User: The target is UPF0102 protein DHH42_05930 from Eubacteriales.

Target sequence: MRAEGIRGESLAEGYLKSKGYKIIGRNEKLMGIEVDLIATAPDGDVCFIEVKSRTTYSYGYALEAVTPAKIARYKRFINLYTQIHRLYDKTLRIDVIAVSGDDVEHIENVGG

Starting nanobody, numbered sequentially: EVQLVESGGGLVQAGGSLRLSCAASGRTSGIDSMGWFRQAPGKERTFVARIQIDDDITYYADSVKGRFTISRDNAKNTVYLQMNSLKPEDTAIYYCAAQLQKGWRIYRWYWGQGTQVTVSS

Structure prediction before any mutation:
């Protein structure tokens, strides 16, 4: 694992914990799809989180990096993950955390 | 609201077949997936099958693979569960289910009232 990726994920994890999230998965792989972090939000939602470590997230770049194709891949992951962990009574969402230096921006459910 | 109406349940002998139907009505534009869950006496409700509305990708519980087939009518918000080679352990209340999606949020499953399927030996 590259040092920049490890640092970015560690910052994202620390940020989420500081906001009351509980980390329940890291670098989970199913059907050849990897999700960086999986966490339970304080409201009970289960979040499937893409971590982006780039200076290019300004002007909505973080949002543009999550394409319809990537959303579809995440949905396939989520459907199987839900079956394995019996998450049928939970609302699920896909979130992005953008990391630039030490700055962390959490972008929740942006597709609206 | 989304309303789910099941039909097709009944009594059938082991080895037999049964076809369940479920029509969704009301606010159906947000439905991402439809499917079936079941609850045997004294047990938790468990997943049976799901179909995604926009690409028809299907998922099955291991216990029903090869015996059950989920399908839908593209012109209507109706899903079917074809149940073949039925076994006594398939006896349960079968619930039609829908999962809505808005943006990147995928909501919890909603269930209908259920229809009884009884498989006798």
């Amino acid at each position: 694992m590259r040092a920049e990726g490890i640092r970015g994920e560690s910052l994202a994890e620390g940020y989420l914990k500081s906001k009351g999230y509980k980390i329940i998965g890291r670098n989970e792989k199913l059907m050849g799809i990897e999700v960086d972090l999986i966490a339970t939000a304080p409201d009970g939602d289960v979040c499937f989180i893409e971590v982006k470590s780039r200076t290019t997230y300004s002007y909505g770049y973080a949002l543009e990096a999550v394409t319809p194709a990537k959303i579809a891949r995440y949905k396939r992951f989520i459907n199987l993950y839900t079956q394995i962990h019996r998450l049928y009574d939970k609302t699920l969402r896909i979130d992005v955390i953008a990391v630039s230096g030490d700055d962390v921006e959490h972008i929740e459910n942006v597709g609206g | 609201e989304v309303q789910l109406v099941e039909s097709g349940g009944g009594l059938v002998q082991a080895g037999g077949s049964l076809r369940l139907s479920c029509a969704a009505s009301g606010r159906t534009s947000g439905i991402d997936s439809m499917g079936w869950f079941r609850q045997a006496p004294g047990k938790e409700r468990t997943f049976v099958a799901r179909i995604q509305i926009d690409d028809d990708i299907t998922y099955y519980a291991d216990s029903v693979k090869g015996r059950f087939t989920i399908s839908r009518d593209n012109a209507k918000n109706t899903v079917y569960l074809q149940m073949n080679s039925l076994k006594p352990e398939d006896t349960a209340i079968y619930y039609c289910a829908a999962q809505l999606q808005k943006g990147w949020r995928i909501y919890r499953w909603y269930w209908g009232q259920g229809t009884q399927v009884t498989v006798s030996s």

All structures and effects here are computed, with each outcome drawn from comparing modelled interfaces rather than from measurement.

Binder Y59, in CDR2, packs against and hydrogen-bonds to target N79. What does Y59->N do?

Reply: Predicted affinity increases, and this variant becomes the baseline. N59 only grazes target N79 and Q83, so the tyrosine's hydrogen bond seems dispensable. The contacts do not explain the gain.

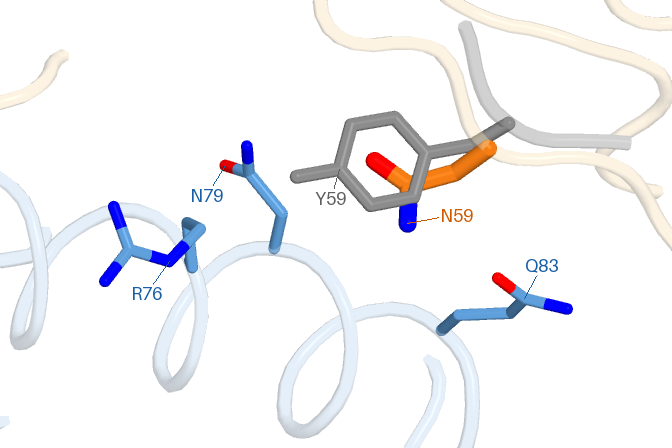
Y59->N near target R76, N79 and Q83, with the old side chain gray, the new one orange and target residues blue. These views use one predicted model apiece and draw its polar contacts as dashes; the text goes by what most predictions agree on, which may be fewer bonds.

User: In CDR3, binder R105 forms a salt bridge with target D45, packs on T91, lies near R93 and hydrogen-bonds to N109 through backbone. What about R105->S?

Reply: Predicted affinity decreases sharply, and no reliable pose emerges. Serine probably lacks the reach and charge to replace arginine. The baseline stays.

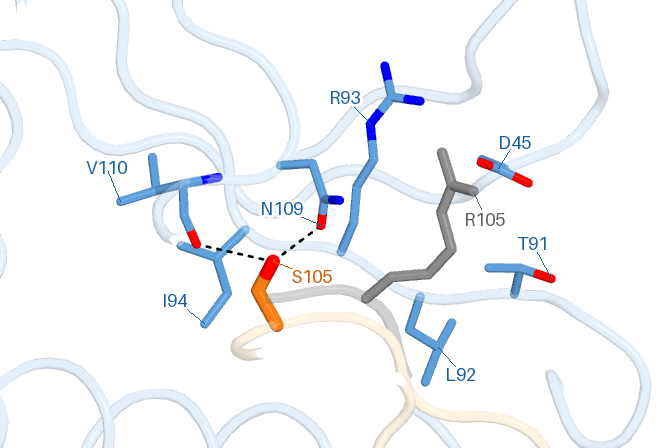
R105->S near target D45, T91, R93 and N109.

User: Binder Y107, also in CDR3, lightly touches target K90 and T91. And Y107->K?

Reply: There is a large decrease in predicted affinity. Lysine keeps those faint contacts, but binder W104 loses its backbone hydrogen bonds to target I94 and V110 and its packing on V96. The aromatic ring may help hold the loop in shape.

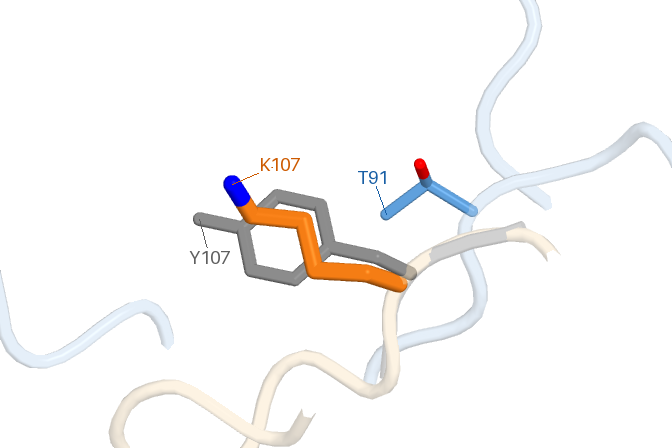
Y107->K beside target T91.

User: Binder I57, in CDR2, rests against target R76. How does I57->V fare?

Reply: Predicted affinity is essentially unchanged, so the baseline keeps isoleucine. The shorter valine has no consistent target contact, suggesting that this packing contributes little.

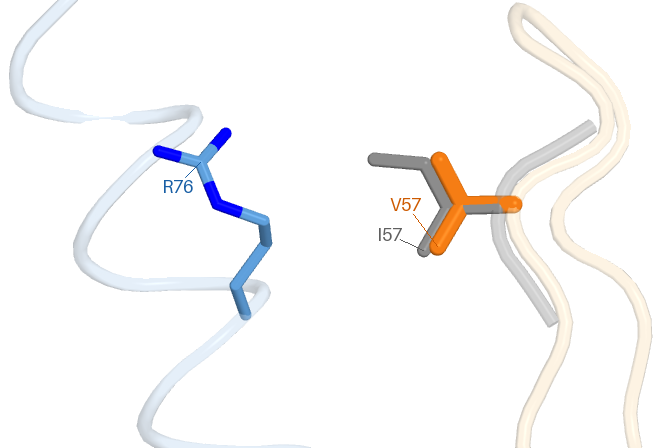
I57->V beside target R76.

User: Suppose I57->V comes with G103->S. Binder G103, in CDR3, brushes target V110, G111 and G112.

Reply: The pair decreases predicted affinity greatly and leaves the pose uncertain. Since I57->V alone is neutral, G103->S is the likely cause. The loop may need glycine's flexibility or small size here.

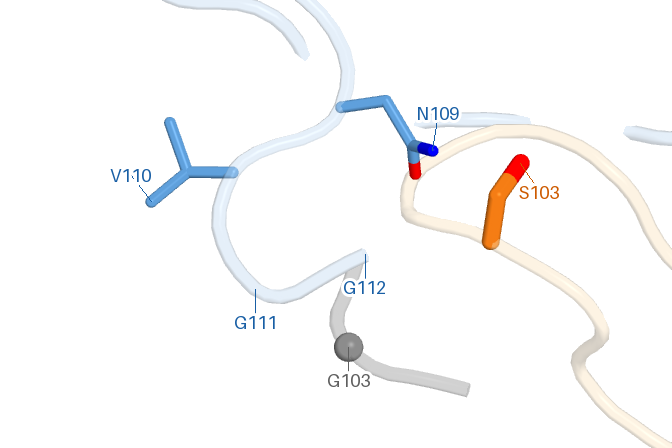
G103->S superposed on the baseline pose, near target N109, V110, G111 and G112.

User: In CDR3, binder R108 packs on target D89 and K90, while W109 packs on Y88 and shares a backbone hydrogen bond with it. What happens with R108->Q and W109->F?

Reply: Predicted affinity decreases steeply, with no dependable pose. A smaller ring might cover target Y88 less well, but the two mutations' effects cannot be separated.

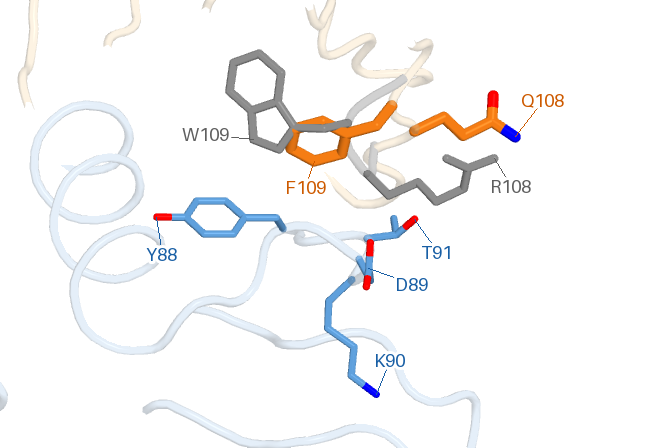
R108->Q and W109->F superposed on the baseline pose, near target Y88, D89, K90 and T91.

User: What about G103->Y, at the binder glycine that skims target V110 to G112?

Reply: The result is a large decrease in predicted affinity, without a trustworthy pose. Both a small and a bulky replacement fare poorly, which fits a need for glycine's backbone freedom or lack of a side chain.

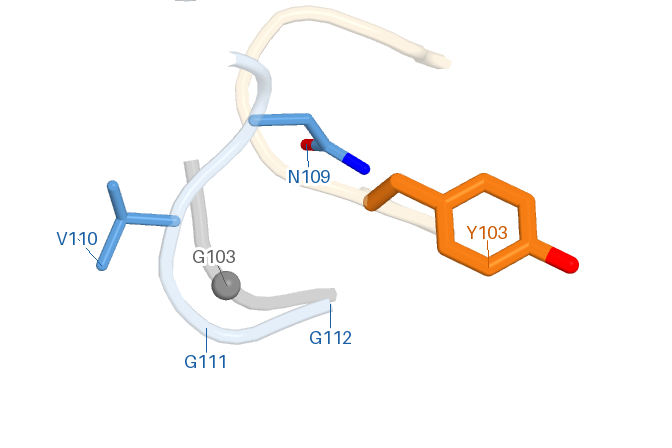
G103->Y superposed on the baseline pose, near target N109, V110, G111 and G112.

User: Binder R50, in CDR2, packs against and hydrogen-bonds to target N79, and K102, in CDR3, just reaches target N109. How do R50->E and K102->L fare together?

Reply: They decrease predicted affinity markedly, and the placement is unreliable. Reversing a charge beside target N79 could be disruptive, as could losing the lysine, but neither mutation appears alone.

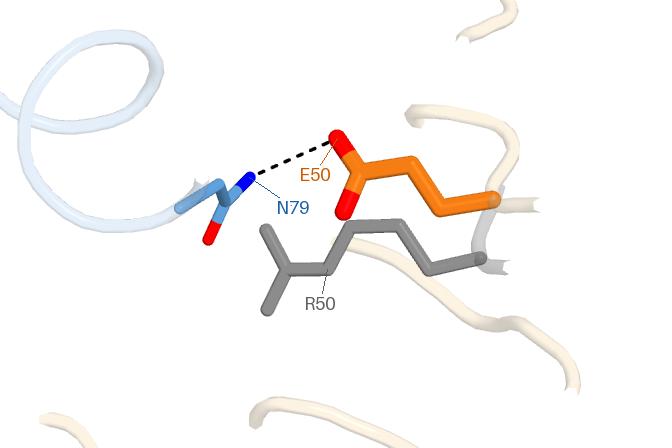
R50->E beside target N79.

User: And R105->S with R108->T, replacing the binder arginines that contact target D45 and T91, and D89 and K90, respectively?

Reply: Predicted affinity decreases heavily, with no convincing pose. R105->S does this by itself, so the variant says little about threonine at 108.

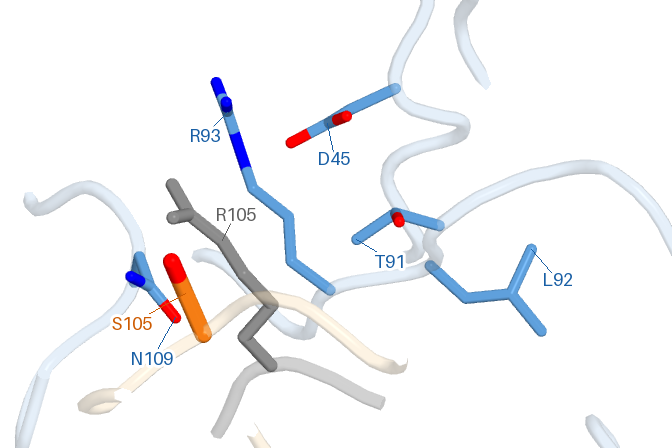
R105->S superposed on the baseline pose, near target D45, T91, L92, R93 and N109.

User: What if binder R105, with its salt bridge to target D45 and packing on T91, undergoes R105->T?

Reply: A large decrease in predicted affinity follows. T105 makes a backbone hydrogen bond with target I94, bonds to the backbone of V110 and packs on both. These are binder W104's partners in the baseline, so the loop appears to slip out of register.

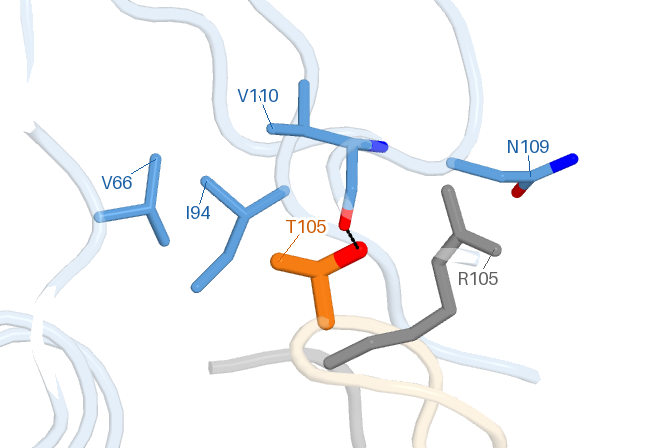
R105->T with the baseline binder superposed on the variant's pose, near target V66, I94, N109 and V110.

User: How about R105->E, at that same binder arginine paired with target D45?

Reply: Predicted affinity decreases strongly, and no pose is well supported. Glutamate could in principle pair with target R93, but it would also bring negative charge toward D45. The baseline still carries only Y59->N.

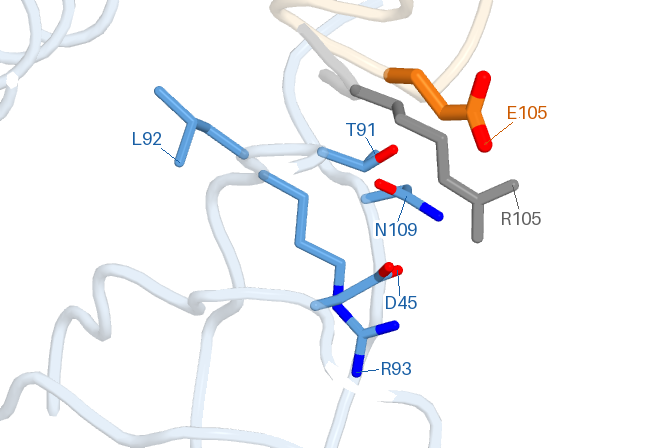
R105->E near target D45, T91, R93 and N109.

User: Binder R108 lies against target D89 and K90. What does R108->P do?

Reply: It increases predicted affinity and joins Y59->N in the baseline. Proline keeps both contacts and adds target T91, although binder W104 loses a backbone hydrogen bond with V110. The ring may stiffen CDR3 in a shape that suits this target loop, and a positive charge seems unnecessary here.

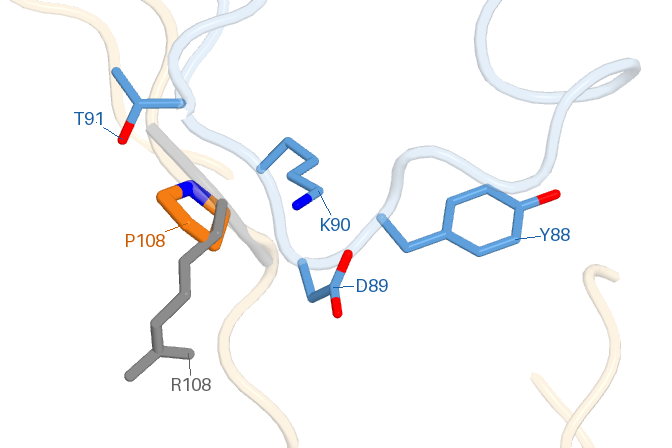
R108->P near target Y88, D89, K90 and T91.

User: In this baseline, binder R105 packs on target T91 and sits near the like-charged R93, without the D45 salt bridge. What about R105->Q?

Reply: Predicted affinity decreases, so arginine stays. Glutamine keeps the T91 packing and adds hydrogen bonds to target N109, while binder W104 gains contact with G111. These contacts do not explain the loss. Arginine's length or charge may matter even without a salt bridge, since every replacement fares worse.

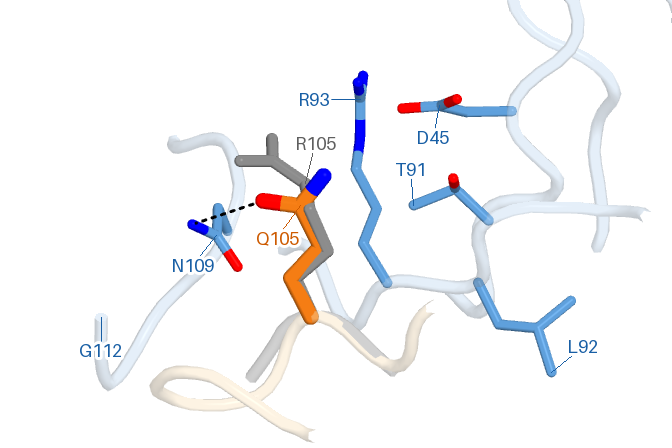
R105->Q near target D45, T91, R93 and N109.

User: In CDR3, binder W104 packs on target V66, I71, I94, N109 and V110, and I106 packs on I78. They form backbone hydrogen bonds with target I94 and L92, respectively. What do W104->N and I106->W do together?

Reply: Predicted affinity increases, and both mutations enter the baseline. The two backbone bonds persist. N104 also hydrogen-bonds to the backbones of target I94 and E108 and packs on N109 and V110. W106 contacts target I71, K75, I78, L92 and I94.

Binder R50 and Q101 lose their hydrogen bonds to target N79 and K75, respectively, and R50 now lies near K75's like charge. Moving the large ring probably fills the hydrophobic patch between helix and strand better, while asparagine satisfies nearby backbone groups. Neither mutation can take sole credit.

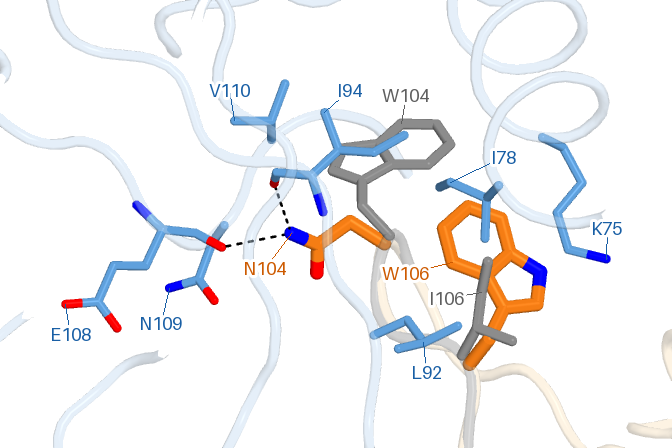
W104->N and I106->W near target K75, I78, L92, I94, E108, N109 and V110.

User: Binder W106 spans target I71, K75, I78, L92 and I94. What happens with W106->V?

Reply: The decrease in predicted affinity is large. Valine keeps only the backbone bond with target L92. Binder N104 also loses its backbone pairing with I94, and R105 its packing on R93. With asparagine at 104, a large side chain at 106 appears necessary to anchor the loop.

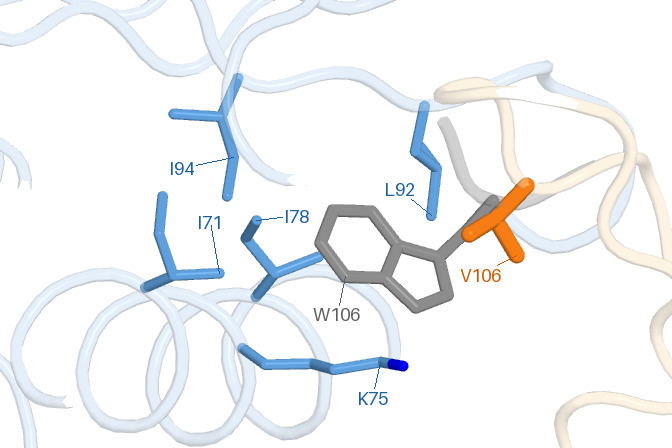
W106->V near target I71, K75, I78, L92 and I94.

User: Binder N104 hydrogen-bonds to the backbones of target I94 and E108 and packs on N109 and V110. And N104->D?

Reply: Predicted affinity decreases, so asparagine stays. Aspartate keeps the backbone pairing with target I94, bonds to the V110 backbone and packs on V110 and G111. Binder R50 regains its bond to N79, while R105 loses its T91 packing. The likely cost is that aspartate cannot donate hydrogen bonds as the amide does, and it puts negative charge near target D95.

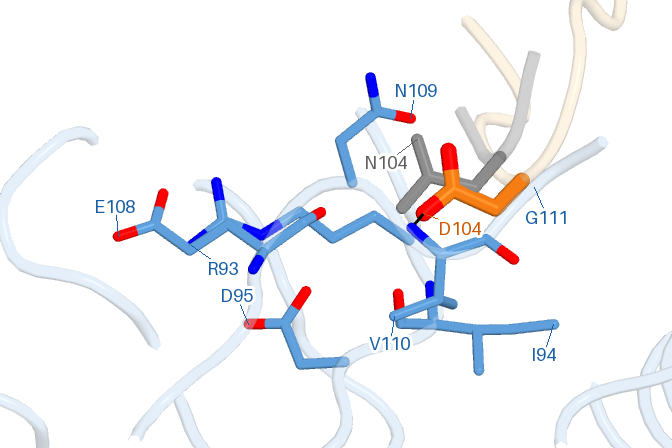
N104->D near target I94, D95, E108, N109, V110 and G111.

User: Which design comes out best overall?

Reply: The one carrying Y59->N, W104->N, I106->W and R108->P. Its predicted affinity is far higher than the starting design's, and its interface is modelled with confidence.

Final sequence: EVQLVESGGGLVQAGGSLRLSCAASGRTSGIDSMGWFRQAPGKERTFVARIQIDDDITNYADSVKGRFTISRDNAKNTVYLQMNSLKPEDTAIYYCAAQLQKGNRWYPWYWGQGTQVTVSS

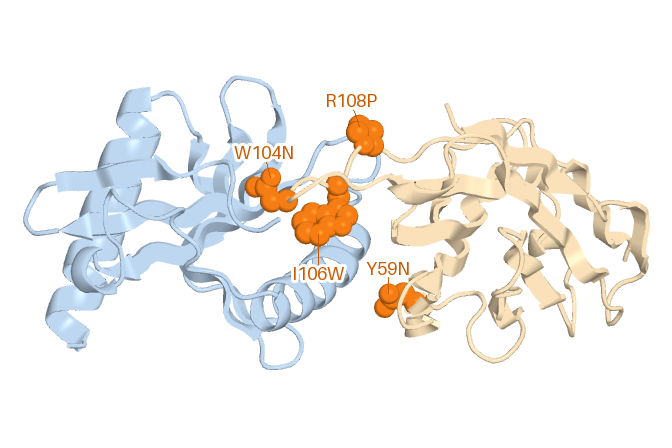
The whole final complex, with the target pale blue, the binder pale orange and side chains that differ from the start as orange spheres.

User: What does this target want from a binder?

Reply: The predictions favor a CDR3 whose positions 104, 106 and 109 pair backbone to backbone with target I94, L92 and Y88. They favor a large aromatic at binder 106 against target I71, I78, L92 and I94, together with a neutral amide at 104. Around these, the binder does best with glycine at 103, arginine at 105, tyrosine at 107 and proline at 108.

Binder F37, F47 and W109 pack on target Y88, D32 forms a salt bridge with K75, and R50 and Q52 meet N79, though none of these is varied alone. Binder 57 tolerates a smaller side chain, and 59 does better with asparagine than tyrosine.

The predictions argue against adding a side chain at binder 103, placing an acid at 104, replacing arginine at 105, shrinking 106 or putting lysine at 107.